# Two minibinder helices against a SnoaL-like domain

The target, a SnoaL-like domain-containing protein from Actinoplanes: MAEPSGPWRLDDFESKLHEWGPTVPLPGEVYADIKRWITTRTDRPRGNAVLVDGEENVWQAPVTYLPDLDSGLQRVVCAYRIIEAEHRIVCELFAVLPTSIGAEAGP

The starting design, an 82-residue minibinder: SSEALREFREELRALLREFAEELEKGEDGAEAMKKTKKKMKRRLEKAKKRASAKVAKKMTKYFKYMPKVMKYLINYIRAQRQ

A model of the two together, with the target as the first chain:
Amino acid sequence: MAEPSGPWRLDDFESKLHEWGPTVPLPGEVYADIKRWITTRTDRPRGNAVLVDGEENVWQAPVTYLPDLDSGLQRVVCAYRIIEAEHRIVCELFAVLPTSIGAEAGP
Amino acid sequence: SSEALREFREELRALLREFAEELEKGEDGAEAMKKTKKKMKRRLEKAKKRASAKVAKKMTKYFKYMPKVMKYLINYIRAQRQ
Repeated sequence: MAEPSGPWRLDDFESKLHEWGPTVPLPGEVYADIKRWITTRTDRPRGNAVLVDGEENVWQAPVTYLPDLDSGLQRVVCAYRIIEAEHRIVCELFAVLPTSIGAEAGP
Repeated sequence: SSEALREFREELRALLREFAEELEKGEDGAEAMKKTKKKMKRRLEKAKKRASAKVAKKMTKYFKYMPKVMKYLINYIRAQRQ
């Protein structure tokens, strides 16, 4: 599979992160992990990502875990749209998803 | 107040956790999402009655975000099973 030229343009990742982060709220080290993950999209937009059914070229990927959150282990995920014609990736949302891995209701 | 908004968000996250548990038990995703959206809508209407217009607007925005989260949770769980 041939890779397209150069880094992808990332739109709305920082703005969505700023809007969403306080609603969780995110610990500071988790913010750093998310920002580091965002940079990985410039070179490998589909890395560790799966296509979202029923959407036009929307992908979702695990970003990091939220260890020590009061309800047990939870996962930060991101969904984003890849716009091939513009060599652009647009963040749709960040979310904290409950995980089923070893977790009880409220651990 | 910000306390009411925080409590509302926590209530919706609890419903999201219940939704995830139903999905893990094999409940149909569309059916579970429909039921959960109804529960979340009821909580929204109840919470808005005690909220200022500004806080109610934020509650509604959070509620409208939830269907996308549920859709992505369905996709996430499905992908893990593969």

The binder's helix 3 lay across hydrophobic target strands carrying L93, A95 and L97, and reached a loop running from V50 to E55. Its helix 1 met the target's helical T23 and loop residue P98. All structures and outcomes here came from computer prediction rather than measurement, so real binding may differ.

Each variant was compared with the parent sequence, the best design up to that point. Changes always refer to binder residues.

## Helix 1 and the middle and end of helix 3

The first variant was R13Q, in helix 1, where the arginine hydrogen-bonded to the target backbone at T23. The change was predicted to reduce affinity, and the model could not place the binder reliably. Glutamine may be too short to reach that backbone. R13 stayed.

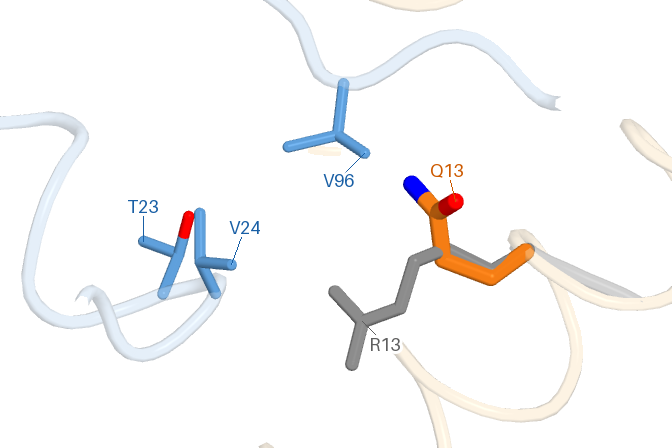
R13Q overlaid on the parent's pose near target T23 and V24, with the old side chain gray, the new one orange and target residues blue. Throughout, dashed lines are the polar contacts of just the one model drawn; the text goes by what most predictions agree on, which may be fewer bonds.

Next came E24D with V69I. Binder E24 only grazed target T99 and S100, while V69, in helix 3, packed against target A95. The pair was flagged for a possible large affinity loss and dropped. No dependable pose emerged. Isoleucine might crowd A95, but neither change was tested alone.

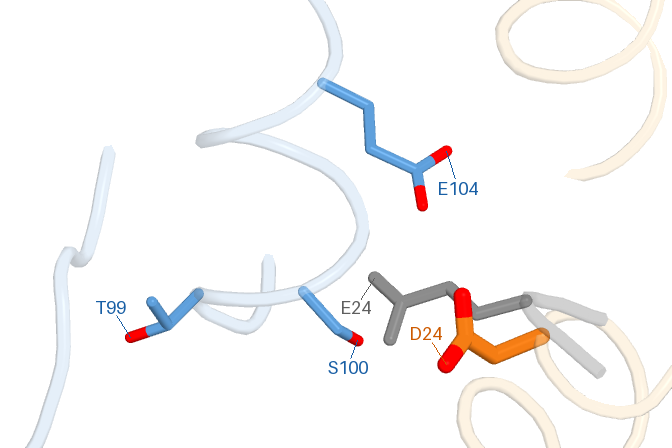
E24D beside target T99, S100 and E104.

Y76L and A79S altered the end of helix 3. Y76 hydrogen-bonded to target R75 and lay against L97, and binder A79 touched target V50. Per the model, the pair probably impaired recognition severely, leaving the binding mode uncertain. Leucine cannot make tyrosine's side-chain hydrogen bond, and serine is a polar partner for valine, so either could have contributed. Neither was kept.

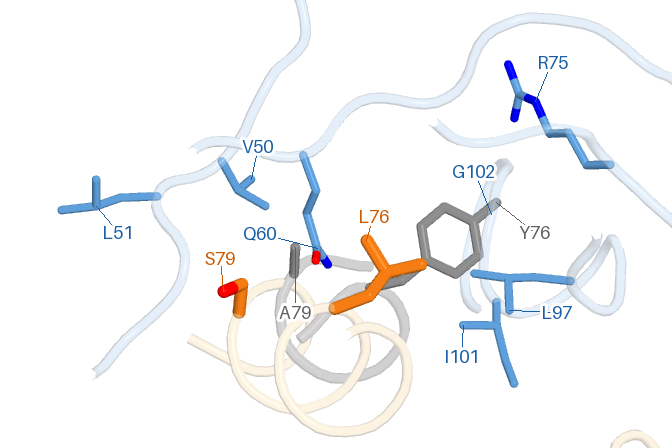
Y76L and A79S near target V50, R75 and L97.

R17Y replaced a helix 1 arginine that rested against target P98. Its predicted effect was affinity-reducing, with no trustworthy pose, and R17 remained. Aromatic rings often stack well on proline, so the old contact alone did not explain the result.

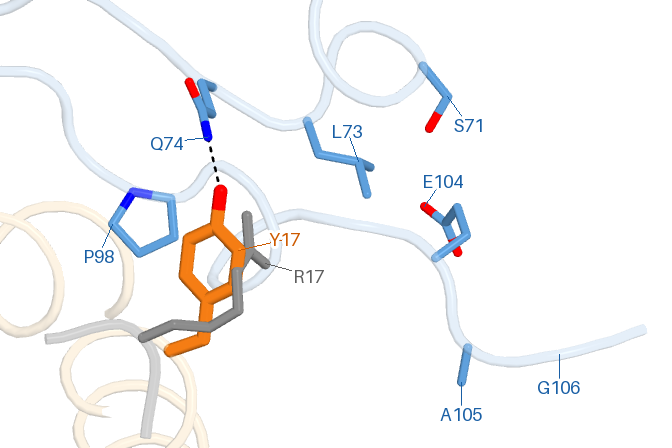
R17Y near target S71, Q74 and P98.

## The acidic patches and the rim of the site

K68R and A79H came together in helix 3, where K68 packed against target L93 and binder A79 against V50. The model flagged a possible affinity gain, and this variant became the parent sequence. R68 kept the L93 contact and added a salt bridge to target E92, while H79 still touched V50. Arginine's longer reach is a plausible reason, though the histidine may have helped too.

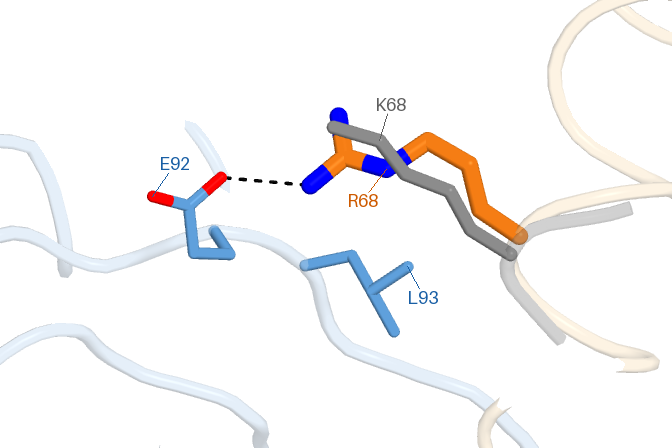
K68R with target E92 and L93.

K71Q neutralized a helix 3 lysine that lay against target E55 and formed a salt bridge with it. Per the model, recognition probably suffered badly, and the change was discarded. The binder had no convincing placement. Glutamine can hydrogen-bond but cannot balance a negative charge, suggesting that the ion pair mattered.

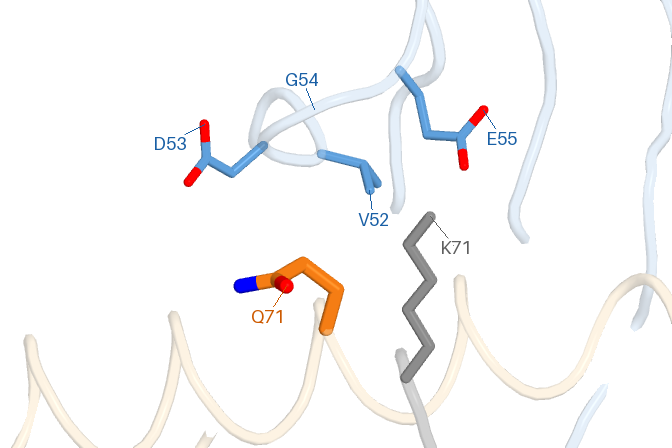
K71Q beside target D53, G54 and E55.

L16V shortened a helix 1 side chain that packed against target P98. It was predicted to lower affinity, so leucine stayed. Valine only brushed the proline, and binder Y65 lost its hydrogen bond to target W20. The smaller residue probably left a gap and let the binder shift.

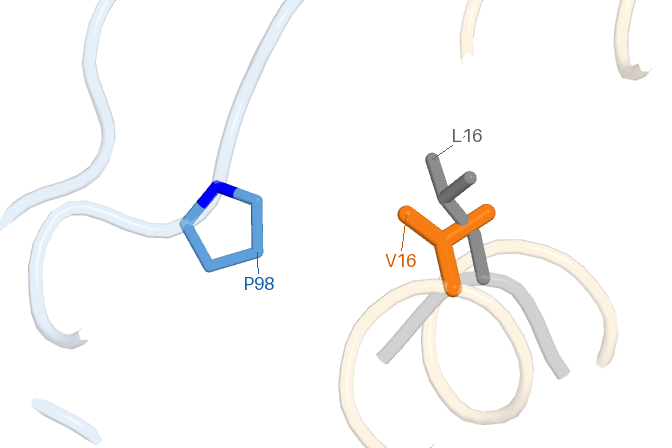
L16V next to target P98.

E24R was paired with R78K. Binder E24 made only glancing contact with target T99, and R78, in helix 3, formed a salt bridge with target D53. A possible affinity gain was flagged, and both changes entered the parent sequence. R24 now packed against target S100, K78 preserved the salt bridge, and binder Y76 picked up target V77. A long, positive side chain may suit this acidic target better at position 24, but the pair shared the credit.

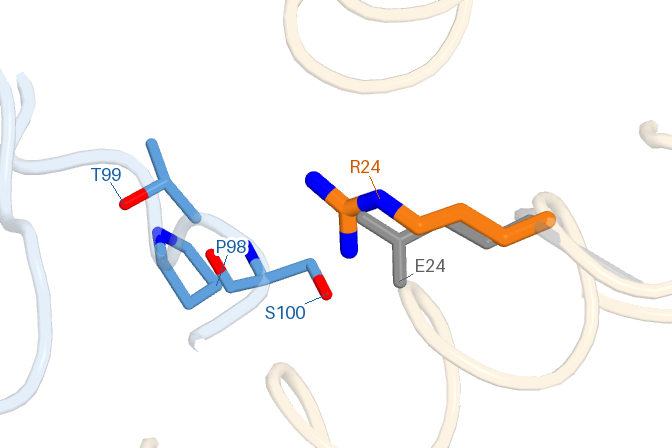
E24R beside target P98, T99 and S100.

R9Q changed an arginine early in helix 1 that leaned on target T23. Per the model, it probably impaired recognition, and it was not kept. Glutamine still touched T23, while binder R17 gained a contact with target S71 and Y76 lost the one with V77. These distant shifts gave no clear explanation.

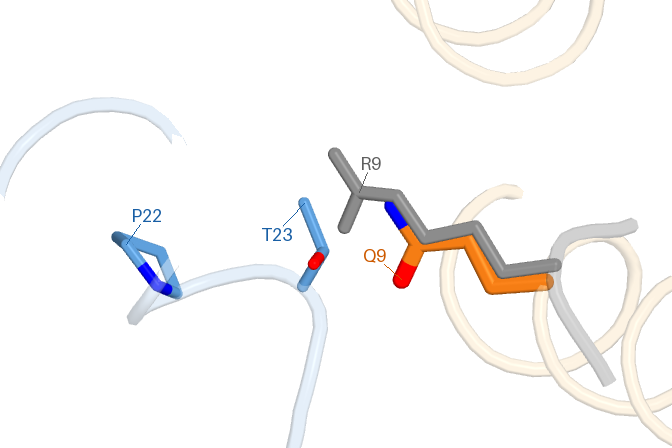
R9Q near target P22 and T23.

## The V50 loop, the strands and the helix 1 contacts

R9H and H79M changed opposite ends of the interface, where R9 met target T23 and H79 met target V50. The pair was predicted to be strongly affinity-reducing and was set aside. Its pose was unresolved. Losing R9 had already been costly on its own, so methionine could not be judged separately.

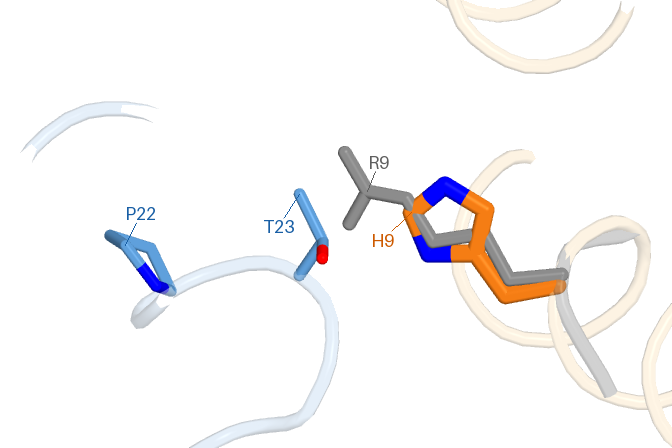
R9H overlaid on the parent's pose near target P22 and T23.

Y72F and N75L removed polar groups from helix 3. Y72 packed against target V52, Q60, A79 and L93, and its backbone hydrogen-bonded to Q60. N75 touched V52 and hydrogen-bonded to Q60 and the L51 backbone. The model flagged a possible steep loss of affinity, and the parent sequence stood. No reliable complex formed in the prediction. Leucine cannot replace asparagine's side-chain hydrogen bonds, though phenylalanine may also have played a part.

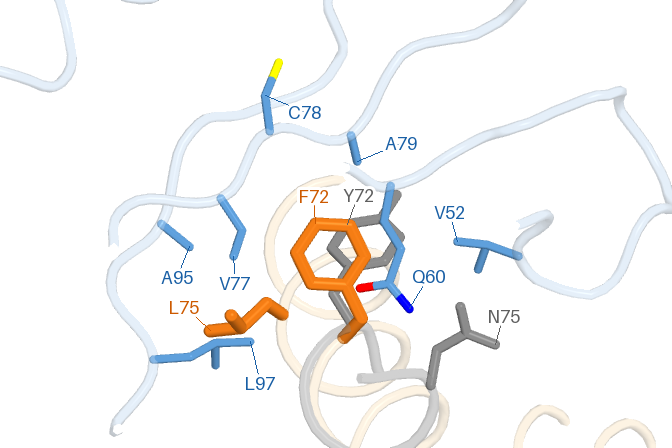
Y72F and N75L near target V52, Q60 and A79.

N75L appeared again with K71H, altering both the asparagine bonded to target L51 and Q60 and the lysine paired with E55. Per the model, recognition probably fell sharply, with no settled pose, and both were dropped. Histidine is mostly uncharged at neutral pH, so the variant likely gave up a salt bridge along with the hydrogen bonds.

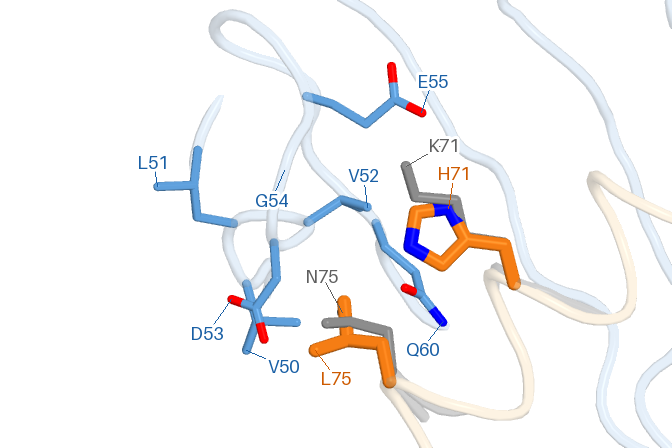
K71H and N75L overlaid on the parent's pose near target L51, E55 and Q60.

R13Q was then combined with R24E, replacing the helix 1 arginines that met the target's T23 backbone and S100. The predicted effect was a large reduction in affinity, so both arginines stayed. The model found no clear binding mode. Restoring a negative charge at position 24 may have compounded the cost seen with R13Q alone.

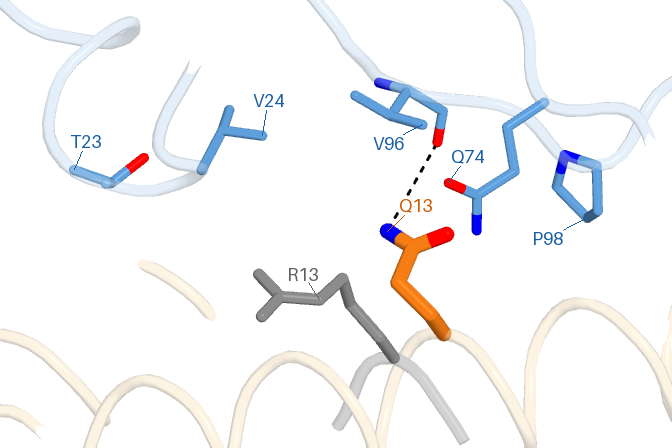
R13Q near target T23, V24 and V96.

L16F and N75W put aromatic rings in place of the leucine against target P98 and the asparagine bonded to target L51 and Q60. The pair was flagged for a possible major affinity loss and left behind. The binder's position was uncertain. Either ring might have been too bulky, and tryptophan probably could not reproduce asparagine's hydrogen bonding.

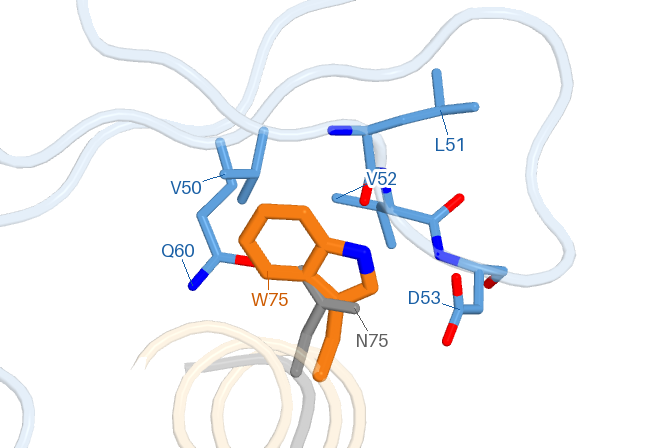
N75W overlaid on the parent's pose near target L51, V52 and Q60.

R9I and R17K replaced the helix 1 arginines lying against target T23 and P98. Per the model, this probably harmed recognition greatly, and no credible pose remained. Lysine preserved the charge at position 17, yet that did not rescue a variant also lacking R9. Neither change was carried forward.

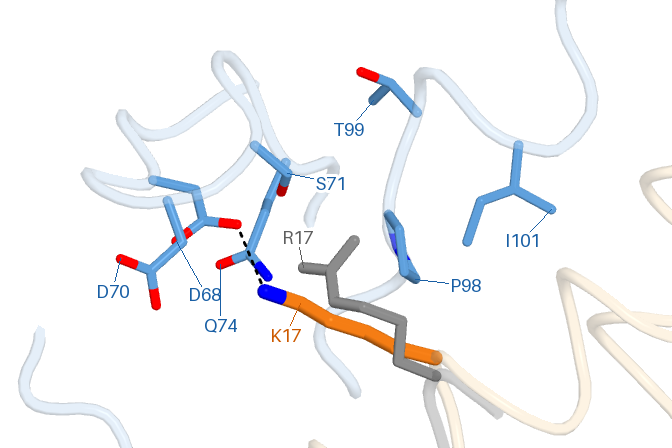
R17K near target Q74, P98 and T99.

Y72L changed the helix 3 tyrosine nestled among target V52, Q60, A79 and L93. It was predicted to enhance affinity and became the parent sequence. Leucine kept those contacts and the backbone hydrogen bond to Q60. Elsewhere, binder R24 gained a hydrogen bond to the target's P98 backbone, while Y65 stopped packing against W20. A smaller aliphatic residue may have let the helix settle more comfortably into this largely hydrophobic pocket.

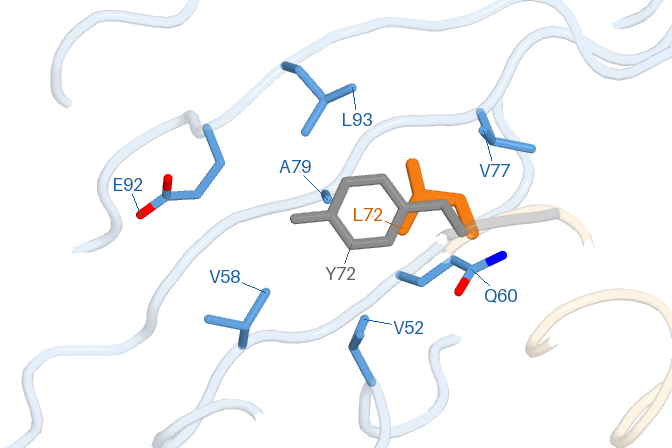
Y72L among target V52, Q60, A79 and L93.

## What the target wants

The best design carried E24R, K68R, Y72L, R78K and A79H: SSEALREFREELRALLREFAEELRKGEDGAEAMKKTKKKMKRRLEKAKKRASAKVAKKMTKYFKYMPRVMKLLINYIKHQRQ

It was predicted to bind far better than the starting design, with a confidently modelled interface.

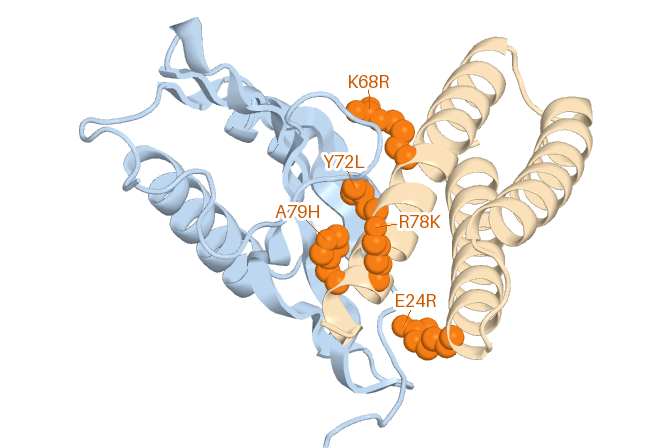
The final complex, with the target pale blue, the binder pale orange and side chains that differ from the start as orange spheres.

The predictions favored a hydrophobic center on binder helix 3, with leucine at position 72 and with V69, L73 and Y76 covering target A95 and L97. Around it they favored positive side chains, with R68, K71 and K78 facing target E92, E55 and D53. Binder N75 supplied hydrogen bonds to the V50 loop and Q60, and H79 covered V50. Binder K61 and Y65 bonded to target E19 and W20, but were never varied.

On helix 1, the predictions favored arginines at positions 9, 13, 17 and 24, and leucine at 16 against target P98. They argued against neutralizing K71, shrinking L16 or replacing R9, R13 or R17. Hydrophobic replacements for N75 also looked worth avoiding, although they were only ever tried alongside another change.